Substitutions in a minibinder against a cupin domain protein

The target was an (S)-ureidoglycine aminohydrolase cupin domain-containing protein from Pseudomonadota, possibly a single domain of it: MSLTIIDRSMTIARLHPWGSLSKLGAEILEGGDVQAYGDATHGAPADPINAGYFGTSKGTYRLVYPFSEQATILQGEVRITDESTGRSALFRAGDSWFVEKGTSTLWEVLSDSFTKHYLAFS

The starting design was a minibinder of 69 residues: GLEDFSPVERSAITYDGVAYGHWVRKKRESGEIPEMNEEELYKLVHDAFKKGFTDEQIAEMFKVFLEAV

Predicted structure:
């Protein structure tokens, strides 16, 4: 049991490479072979409650959310659109969202890359 | 296969397999677990087969587990 400090300056260069984002179930629309990066901060992936860093290189992609998530952008600039409502918002460092499991989202990574810290709920 | 699953189920199965594989690989590299538990590996592969993934899909989703020989 411990306190884990979340590094607000985290970048994808400091995260473990996970390879192509397309292998994580996202549909890449623009940006070539968008790469994914991540490292856990609490628990393991697929745990009912888990947390970690995640980020990608620049691109546009569609993702059906595999879990509900609270997250904060740490570095970069992204636009996220909820495709069921058409609601869209721009997120920069310090901005946060909550997204429900099953939401189809369109992501536009406008910066060279982005990072977030997330808390995921299955 | 995947046609029998909802979009959210397909996304969860795909994400979980790949993300978990990278998490295990990082744990092995840091020395926190010296080697993959055979029972854990068997369970992951078995669960993926029960969900209808092909051998090729399973290999792609878990290749970081399976890269050690």
């Amino acid at each position: 049991m411990s306190l884990t400090i979340i590094d607000r300056s985290m970048t994808i260069a400091r995260l473990h490479p996970w390879g192509s984002l397309s292998k994580l179930g996202a549909e890449i629309l623009e940006g070539g072979d968008v790469q994914a990066y991540g490292d856990a901060t609490h628990g393991a992936p697929a745990d009912p409650i888990n947390a970690g860093y995640f980020g990608t290189s620049k691109g546009t992609y569609r993702l059906v959310y595999p879990f509900s998530e609270q997250a904060t952008i740490l570095q970069g600039e992204v636009r996220i659109t909820d495709e069921s409502t058409g609601r869209s918002a721009l997120f920069r460092a310090g901005d946060s969202w909550f997204v429900e499991k099953g939401t189809s989202t369109l992501w536009e990574v406008l910066s060279d890359s982005f990072t977030k810290h997330y808390l995921a709920f299955s | 296969g995947l046609e029998d699953f909802s979009p959210v189920e397909r996304s969860a199965i795909t994400y979980d397999g790949v993300a978990y594989g990278h998490w295990v690989r990082k744990k092995r590299e840091s020395g926190e677990i010296p080697e993959m538990n055979e029972e854990e590996l068997y369970k992951l592969v078995h669960d993926a087969f029960k969900k209808g993934f092909t051998d090729e899909q399973i290999a792609e989703m878990f290749k970081v587990f399976l890269e050690a020989v």

The site was largely nonpolar, formed by target Trp18 on a strand, Leu24 on a helix, and loops bearing Pro45, Ala46, Pro66 and Phe67. The binder laid its first helix across this surface, from Val8 near target Lys101 to Lys26 near target Asp39. All structures and effects on binding described here came from computation, and none from experiment. In each round, a script made substitutions in the best binder so far, called the template.

Round 1. Ala19Val enlarged a residue of the first helix that rested against target Trp18 and Pro45. Predicted binding fell relative to the template, and no reliable complex was obtained. Valine branches close to the backbone, so it may have crowded a space suited to a methyl group; it also favors helices less than alanine does.

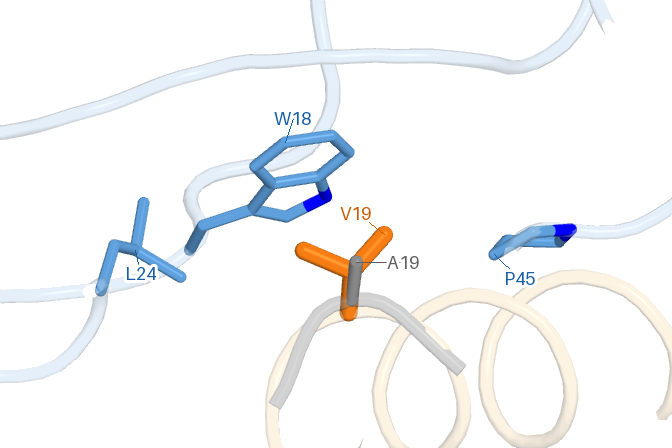
Ala19Val beside target Trp18, Leu24 and Pro45, with the old side chain in gray, the new one in orange and target residues in blue. The close-ups each come from a single predicted structure, whose polar contacts are dashed; only those that persist from model to model count as bonds in the text.

Round 2. Ala19Phe put an aromatic ring at the same position, by target Trp18 and Pro45. The variant's computed affinity decreased, and its placement was again uncertain. Although phenylalanine can stack with tryptophan and proline, there was probably too little room here.

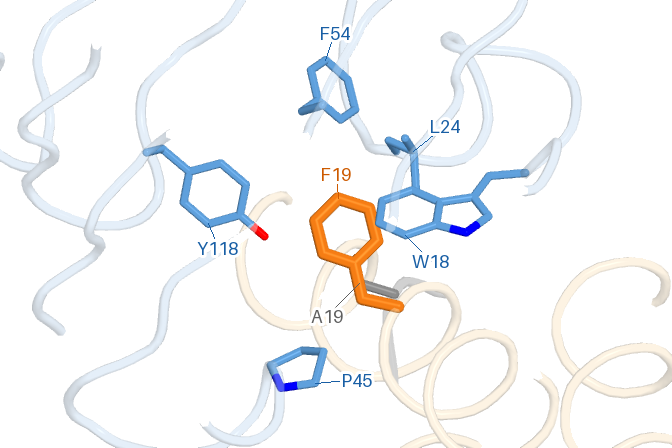
Ala19Phe with target Trp18, Leu24, Pro45, Phe54 and Tyr118.

Round 3. Tyr15Gly removed a ring on the first helix that lay among target Trp18, Leu24, Pro66 and Phe67. The substitution was predicted to weaken binding, and the model found no convincing way to dock the variant. Glycine presumably left this hydrophobic patch uncovered while making the helix more flexible.

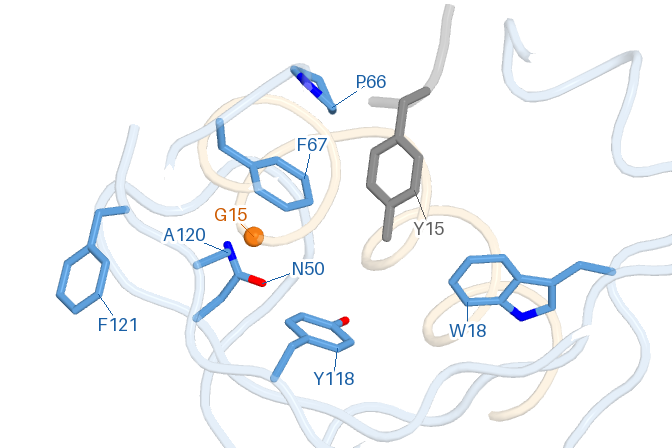
Tyr15Gly laid onto the template's pose, near target Trp18, Pro66 and Phe67.

Round 4. Arg25Phe replaced a long, charged residue of the first helix that leaned on target His16. When evaluated, it hurt predicted binding and left the binding mode unresolved. A rigid, nonpolar ring may have suited this edge of the site less well than flexible arginine.

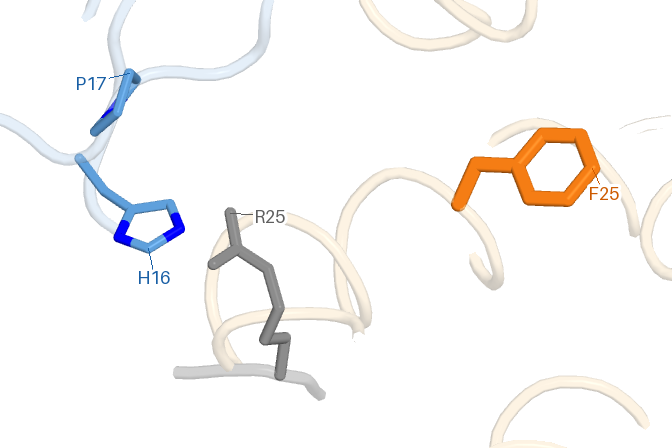
Arg25Phe laid onto the template's pose, near target His16 and Pro17.

Round 5. Glu29Thr altered a residue late in the first helix that only grazed target His16. Modelled binding went down, with no dependable arrangement of the two chains. So faint a contact did not explain the loss, though threonine's weaker preference for helices may have contributed.

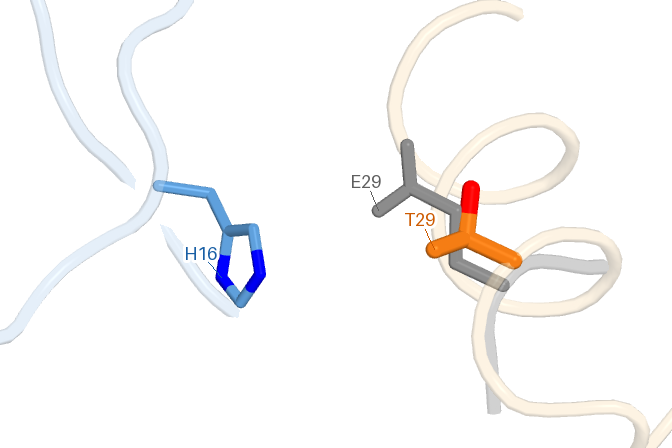
Glu29Thr near target His16.

Round 6. Ala12Ile lengthened a side chain of the first helix that sat against target Pro66. Predicted affinity increased greatly over the template. Ile12 kept that contact and also reached target Lys101, plausibly burying more nonpolar surface. Elsewhere, binder Tyr20 and Phe49 settled against target Ala46, and binder Thr14 gained a hydrogen bond to the backbone of target Leu24. Binder Thr14, Asp16 and Lys26 lost packing against target Gly25, Ala46 and Asp39, respectively. This variant became the template.

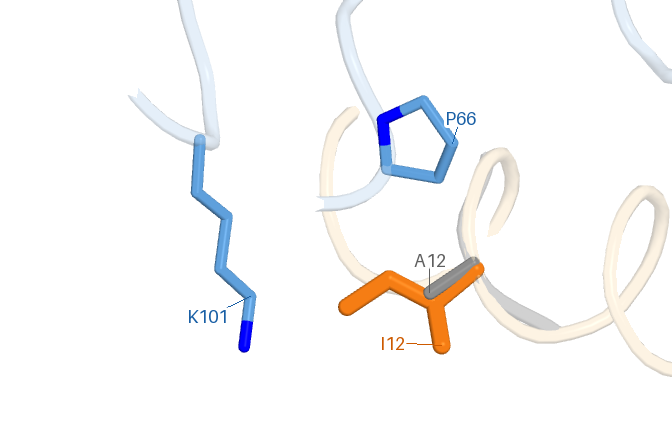
Ala12Ile with target Pro66 and Lys101.

Round 7. Lys26His changed the first-helix residue that formed a salt bridge with target Asp39. It was predicted to weaken binding greatly. His26 instead packed against target His16 and hydrogen-bonded to it, while binder Tyr20 and Phe49 parted from target Ala46. Shorter and mostly uncharged, histidine apparently could not make up for the lost ion pair.

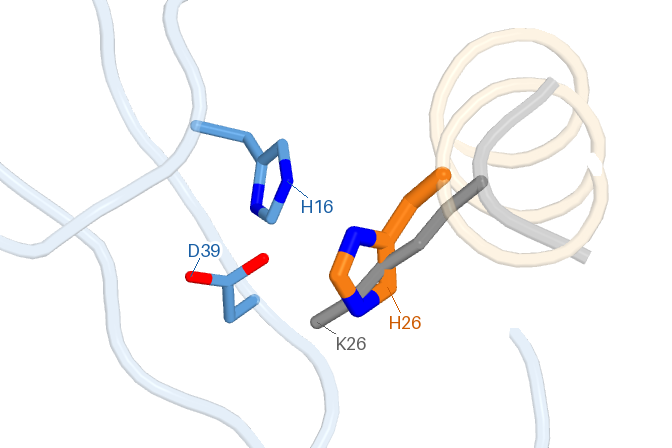
Lys26His with target His16 and Asp39.

Round 8. Tyr20Glu/Phe49Tyr changed two aromatic residues, on the first and second helices, that both touched target Ala46. In the calculation the pair hurt binding severely, and no trustworthy complex emerged. Both substitutions brought more polar groups toward a methyl side chain, a possible cause, but their effects could not be separated.

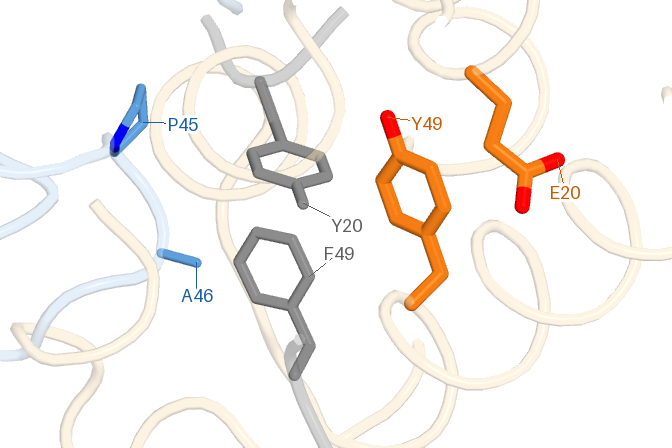
Tyr20Glu/Phe49Tyr laid onto the template's pose, near target Pro45 and Ala46.

Round 9. Lys26Glu/Phe49Trp reversed the charge paired with target Asp39 and enlarged the ring against target Ala46. Predicted binding dropped far below the template's, and the variant could not be placed with confidence. Repulsion between binder Glu26 and target Asp39 would agree with round 7, but the bulk of tryptophan might equally have been responsible.

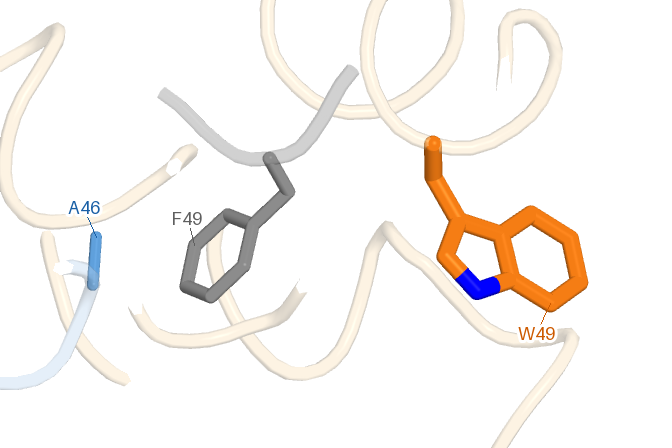
The Phe49Trp substitution laid onto the template's pose, near target Ala46.

Round 10. Val8Ser put a small polar residue early in the first helix, where valine nestled against target Val64, Lys101 and Gly102. Computed affinity decreased sharply. Ser8 merely brushed target Val64 and Gly102. Farther along, binder Tyr20 shifted from target Ala46 to Ala44, and binder Asp16 met target Ala46. Valine's methyl groups had probably helped seat this end of the helix.

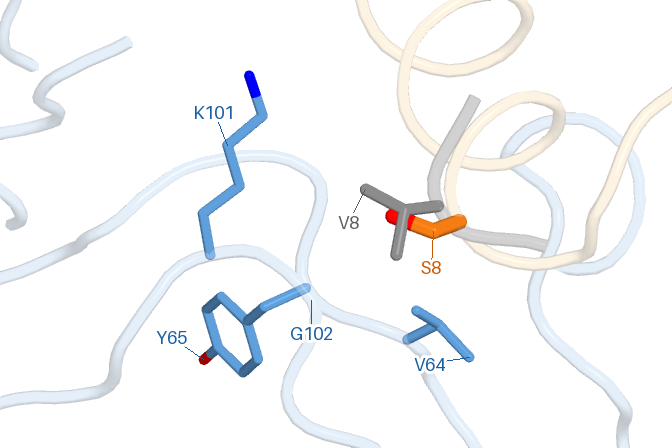
Val8Ser with target Val64, Tyr65, Lys101 and Gly102.

Round 11. Asp16Tyr replaced an acidic residue of the first helix that scarcely reached target Pro45. The substitution was predicted to improve binding. Tyr16 packed against the proline, whose ring is a good partner for an aromatic face, and this likely accounted for the gain. Binder Trp23 also hydrogen-bonded to the backbone of target Gly43. In exchange, binder Val8 and Ser11 lost packing against target Gly102 and Val64, respectively, and binder Thr14 lost its hydrogen bond. The variant, carrying Ile12 and Tyr16, became the template.

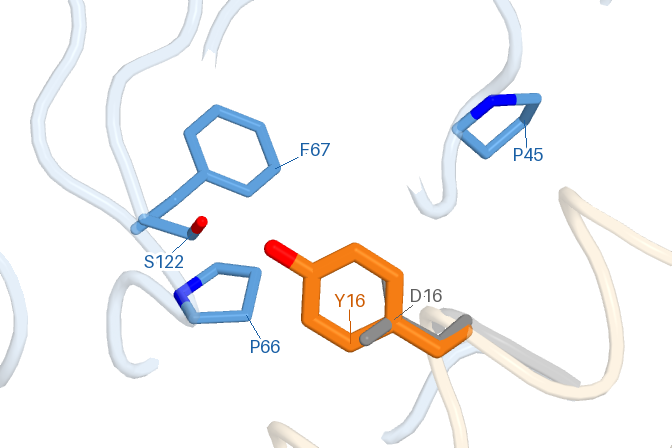
Asp16Tyr with target Pro45, Pro66, Phe67 and Ser122.

Round 12. Ile12Ala/Gly52Arg restored alanine where isoleucine touched target Pro66 and Lys101, and added a long side chain at a loop position with no lasting target contact. Together they helped predicted binding. Ala12 retained only target Pro66, while Arg52 hydrogen-bonded to the backbone of target Ala46 and to the terminal Ser122, against which it also packed. Binder Val8 regained packing against target Lys101 and Gly102, as did binder Ser11 against target Val64, while binder Trp23 lost its hydrogen bond. Arginine's reach and hydrogen-bond donors offered a plausible explanation, but neither substitution was tested alone. Both were carried into the new template, along with Tyr16.

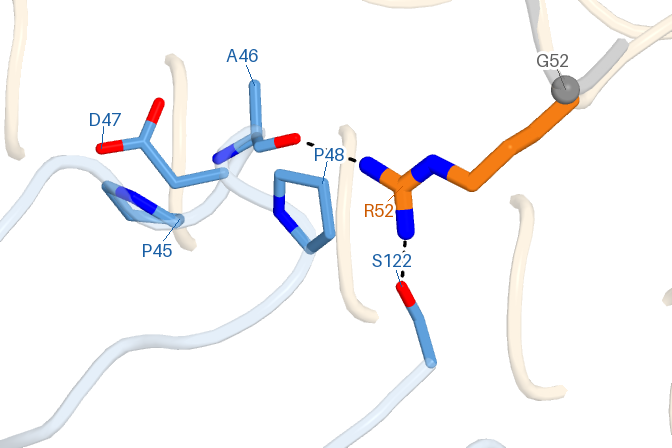
The Gly52Arg substitution with target Pro45, Ala46, Asp47, Pro48 and Ser122.

Round 13. Ala19Pro/Glu29Lys changed the alanine against target Trp18 and Pro45, together with a glutamate that now made no persistent contact. Modelled binding went down. Pro19 kept both neighbors and added target Leu24, whereas Lys29 stayed clear of the target. Binder Ser11, Tyr15 and Tyr16 gained target Pro66, Leu63 and Phe67, respectively, but the packing that binder Val8 and Ser11 had just recovered was lost. Proline may have distorted the helix, although the charge reversal could not be excluded.

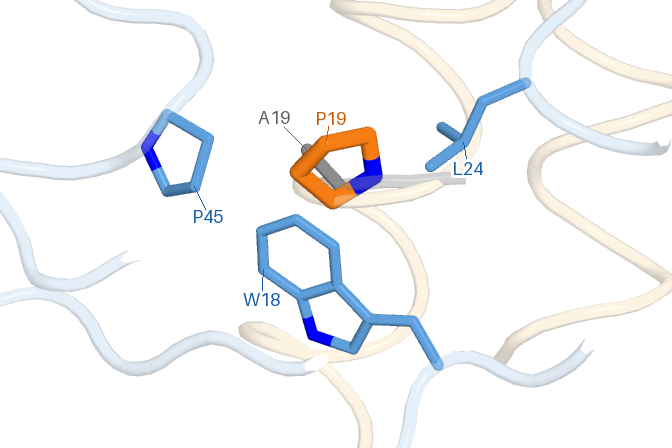
The Ala19Pro substitution with target Trp18, Leu24 and Pro45.

Round 14. Glu56Asp shortened an acidic residue on the third helix that had no regular partner on the target. Predicted affinity roughly matched the template's. Asp56 likewise stayed out of the interface, as might be expected of a conservative change there. The template was kept.

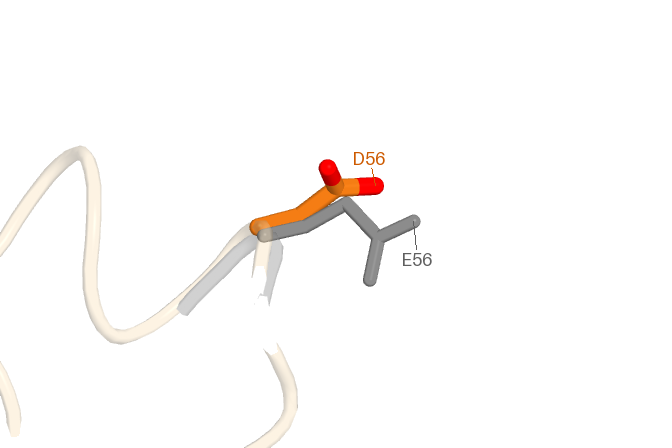
Glu56Asp, with no target residue close enough to be drawn.

Round 15. Thr14Ile replaced a first-helix residue that lay against target Leu24 and hydrogen-bonded to its backbone. It had little effect on computed binding and was not adopted. Ile14 lacked the hydrogen bond but packed against target Leu24 and Gly25, so added nonpolar contact may have offset the loss.

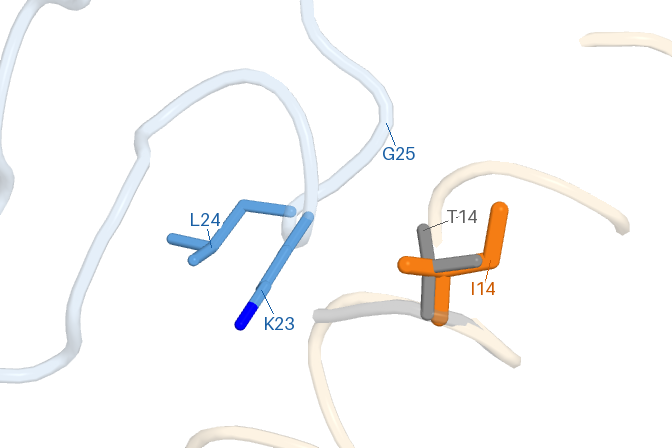
Thr14Ile with target Lys23, Leu24 and Gly25.

Round 16. Tyr20Leu exchanged the ring against target Ala46 for an aliphatic side chain. It neither helped nor hurt predicted binding appreciably, and the template stood. Leu20 only skimmed target Pro45, while binder Tyr16 gained contact with target Phe67. The ring at position 20 seemed dispensable in this template.

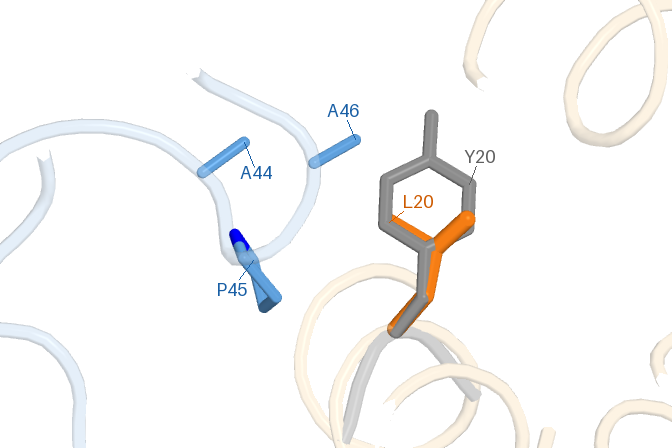
Tyr20Leu with target Ala44, Pro45 and Ala46.

Round 17. Tyr20Thr put a smaller, polar residue in place of the same ring by target Ala46. Modelled binding stayed about level, so tyrosine was retained. Thr20 also hardly reached target Pro45. This tolerance suggested that the loss in round 8 involved glutamate's charge or Phe49Tyr more than the missing ring, although the templates differed.

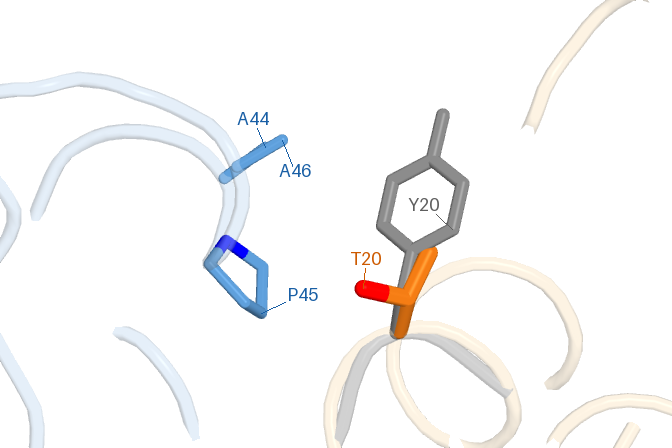
Tyr20Thr with target Ala44, Pro45 and Ala46.

Round 18. Val18Ile added a carbon to a first-helix residue lying against target Trp18, Lys23 and Leu24. Computed affinity was essentially unchanged, and the substitution was not kept. Ile18 held target Trp18 and Leu24 but not Lys23, suggesting that either branched side chain covered the hydrophobic surface adequately.

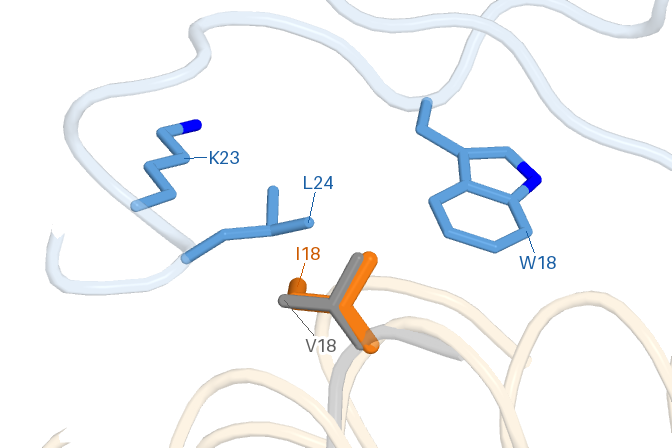
Val18Ile with target Trp18, Lys23 and Leu24.

The best design was that of round 12, which differed from the start by Asp16Tyr/Gly52Arg and was predicted to bind far better, with a confidently modelled interface: GLEDFSPVERSAITYYGVAYGHWVRKKRESGEIPEMNEEELYKLVHDAFKKRFTDEQIAEMFKVFLEAV

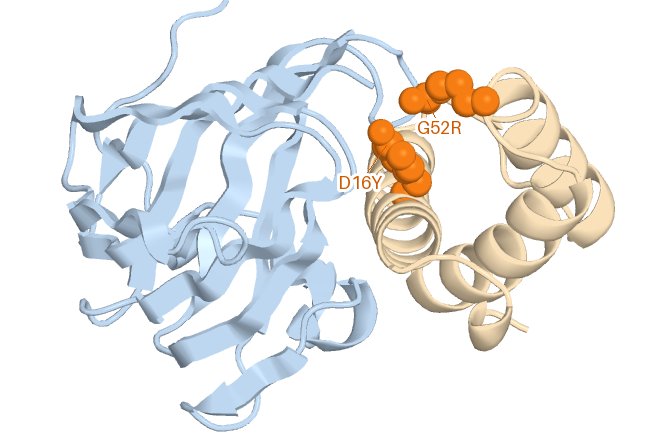
The final complex, with the target in pale blue, the binder in pale orange and the side chains that differ from the start as orange spheres.

For this target, the predictions favored a helix presenting nonpolar side chains of well-matched size. On the binder, this meant valine at position 8 against target Val64, Lys101 and Gly102, tyrosine at 15 over the patch around target Trp18 and Phe67, alanine at 19, and tyrosine at 16 against target Pro45. Lysine at 26 supplied a charge for target Asp39. Arginine at 52, reaching target Ala46 and Ser122, was favored in combination with alanine at 12, although isoleucine at 12 had given a large predicted gain earlier. Binder Ser11 and His22, hydrogen-bonded to the target backbone, and Trp23, against target Ala44 and Pro45, were never varied, and binder Phe49 was changed only in pairs.

Binder positions 14, 18, 20 and 56 tolerated the single substitutions tried. The predictions argued against enlarging Ala19, stripping away the nonpolar bulk of Val8 or Tyr15, and giving up the positive charge of Lys26. They also disfavored Arg25Phe and Glu29Thr, so even the margin of the interface could not be assumed free to change.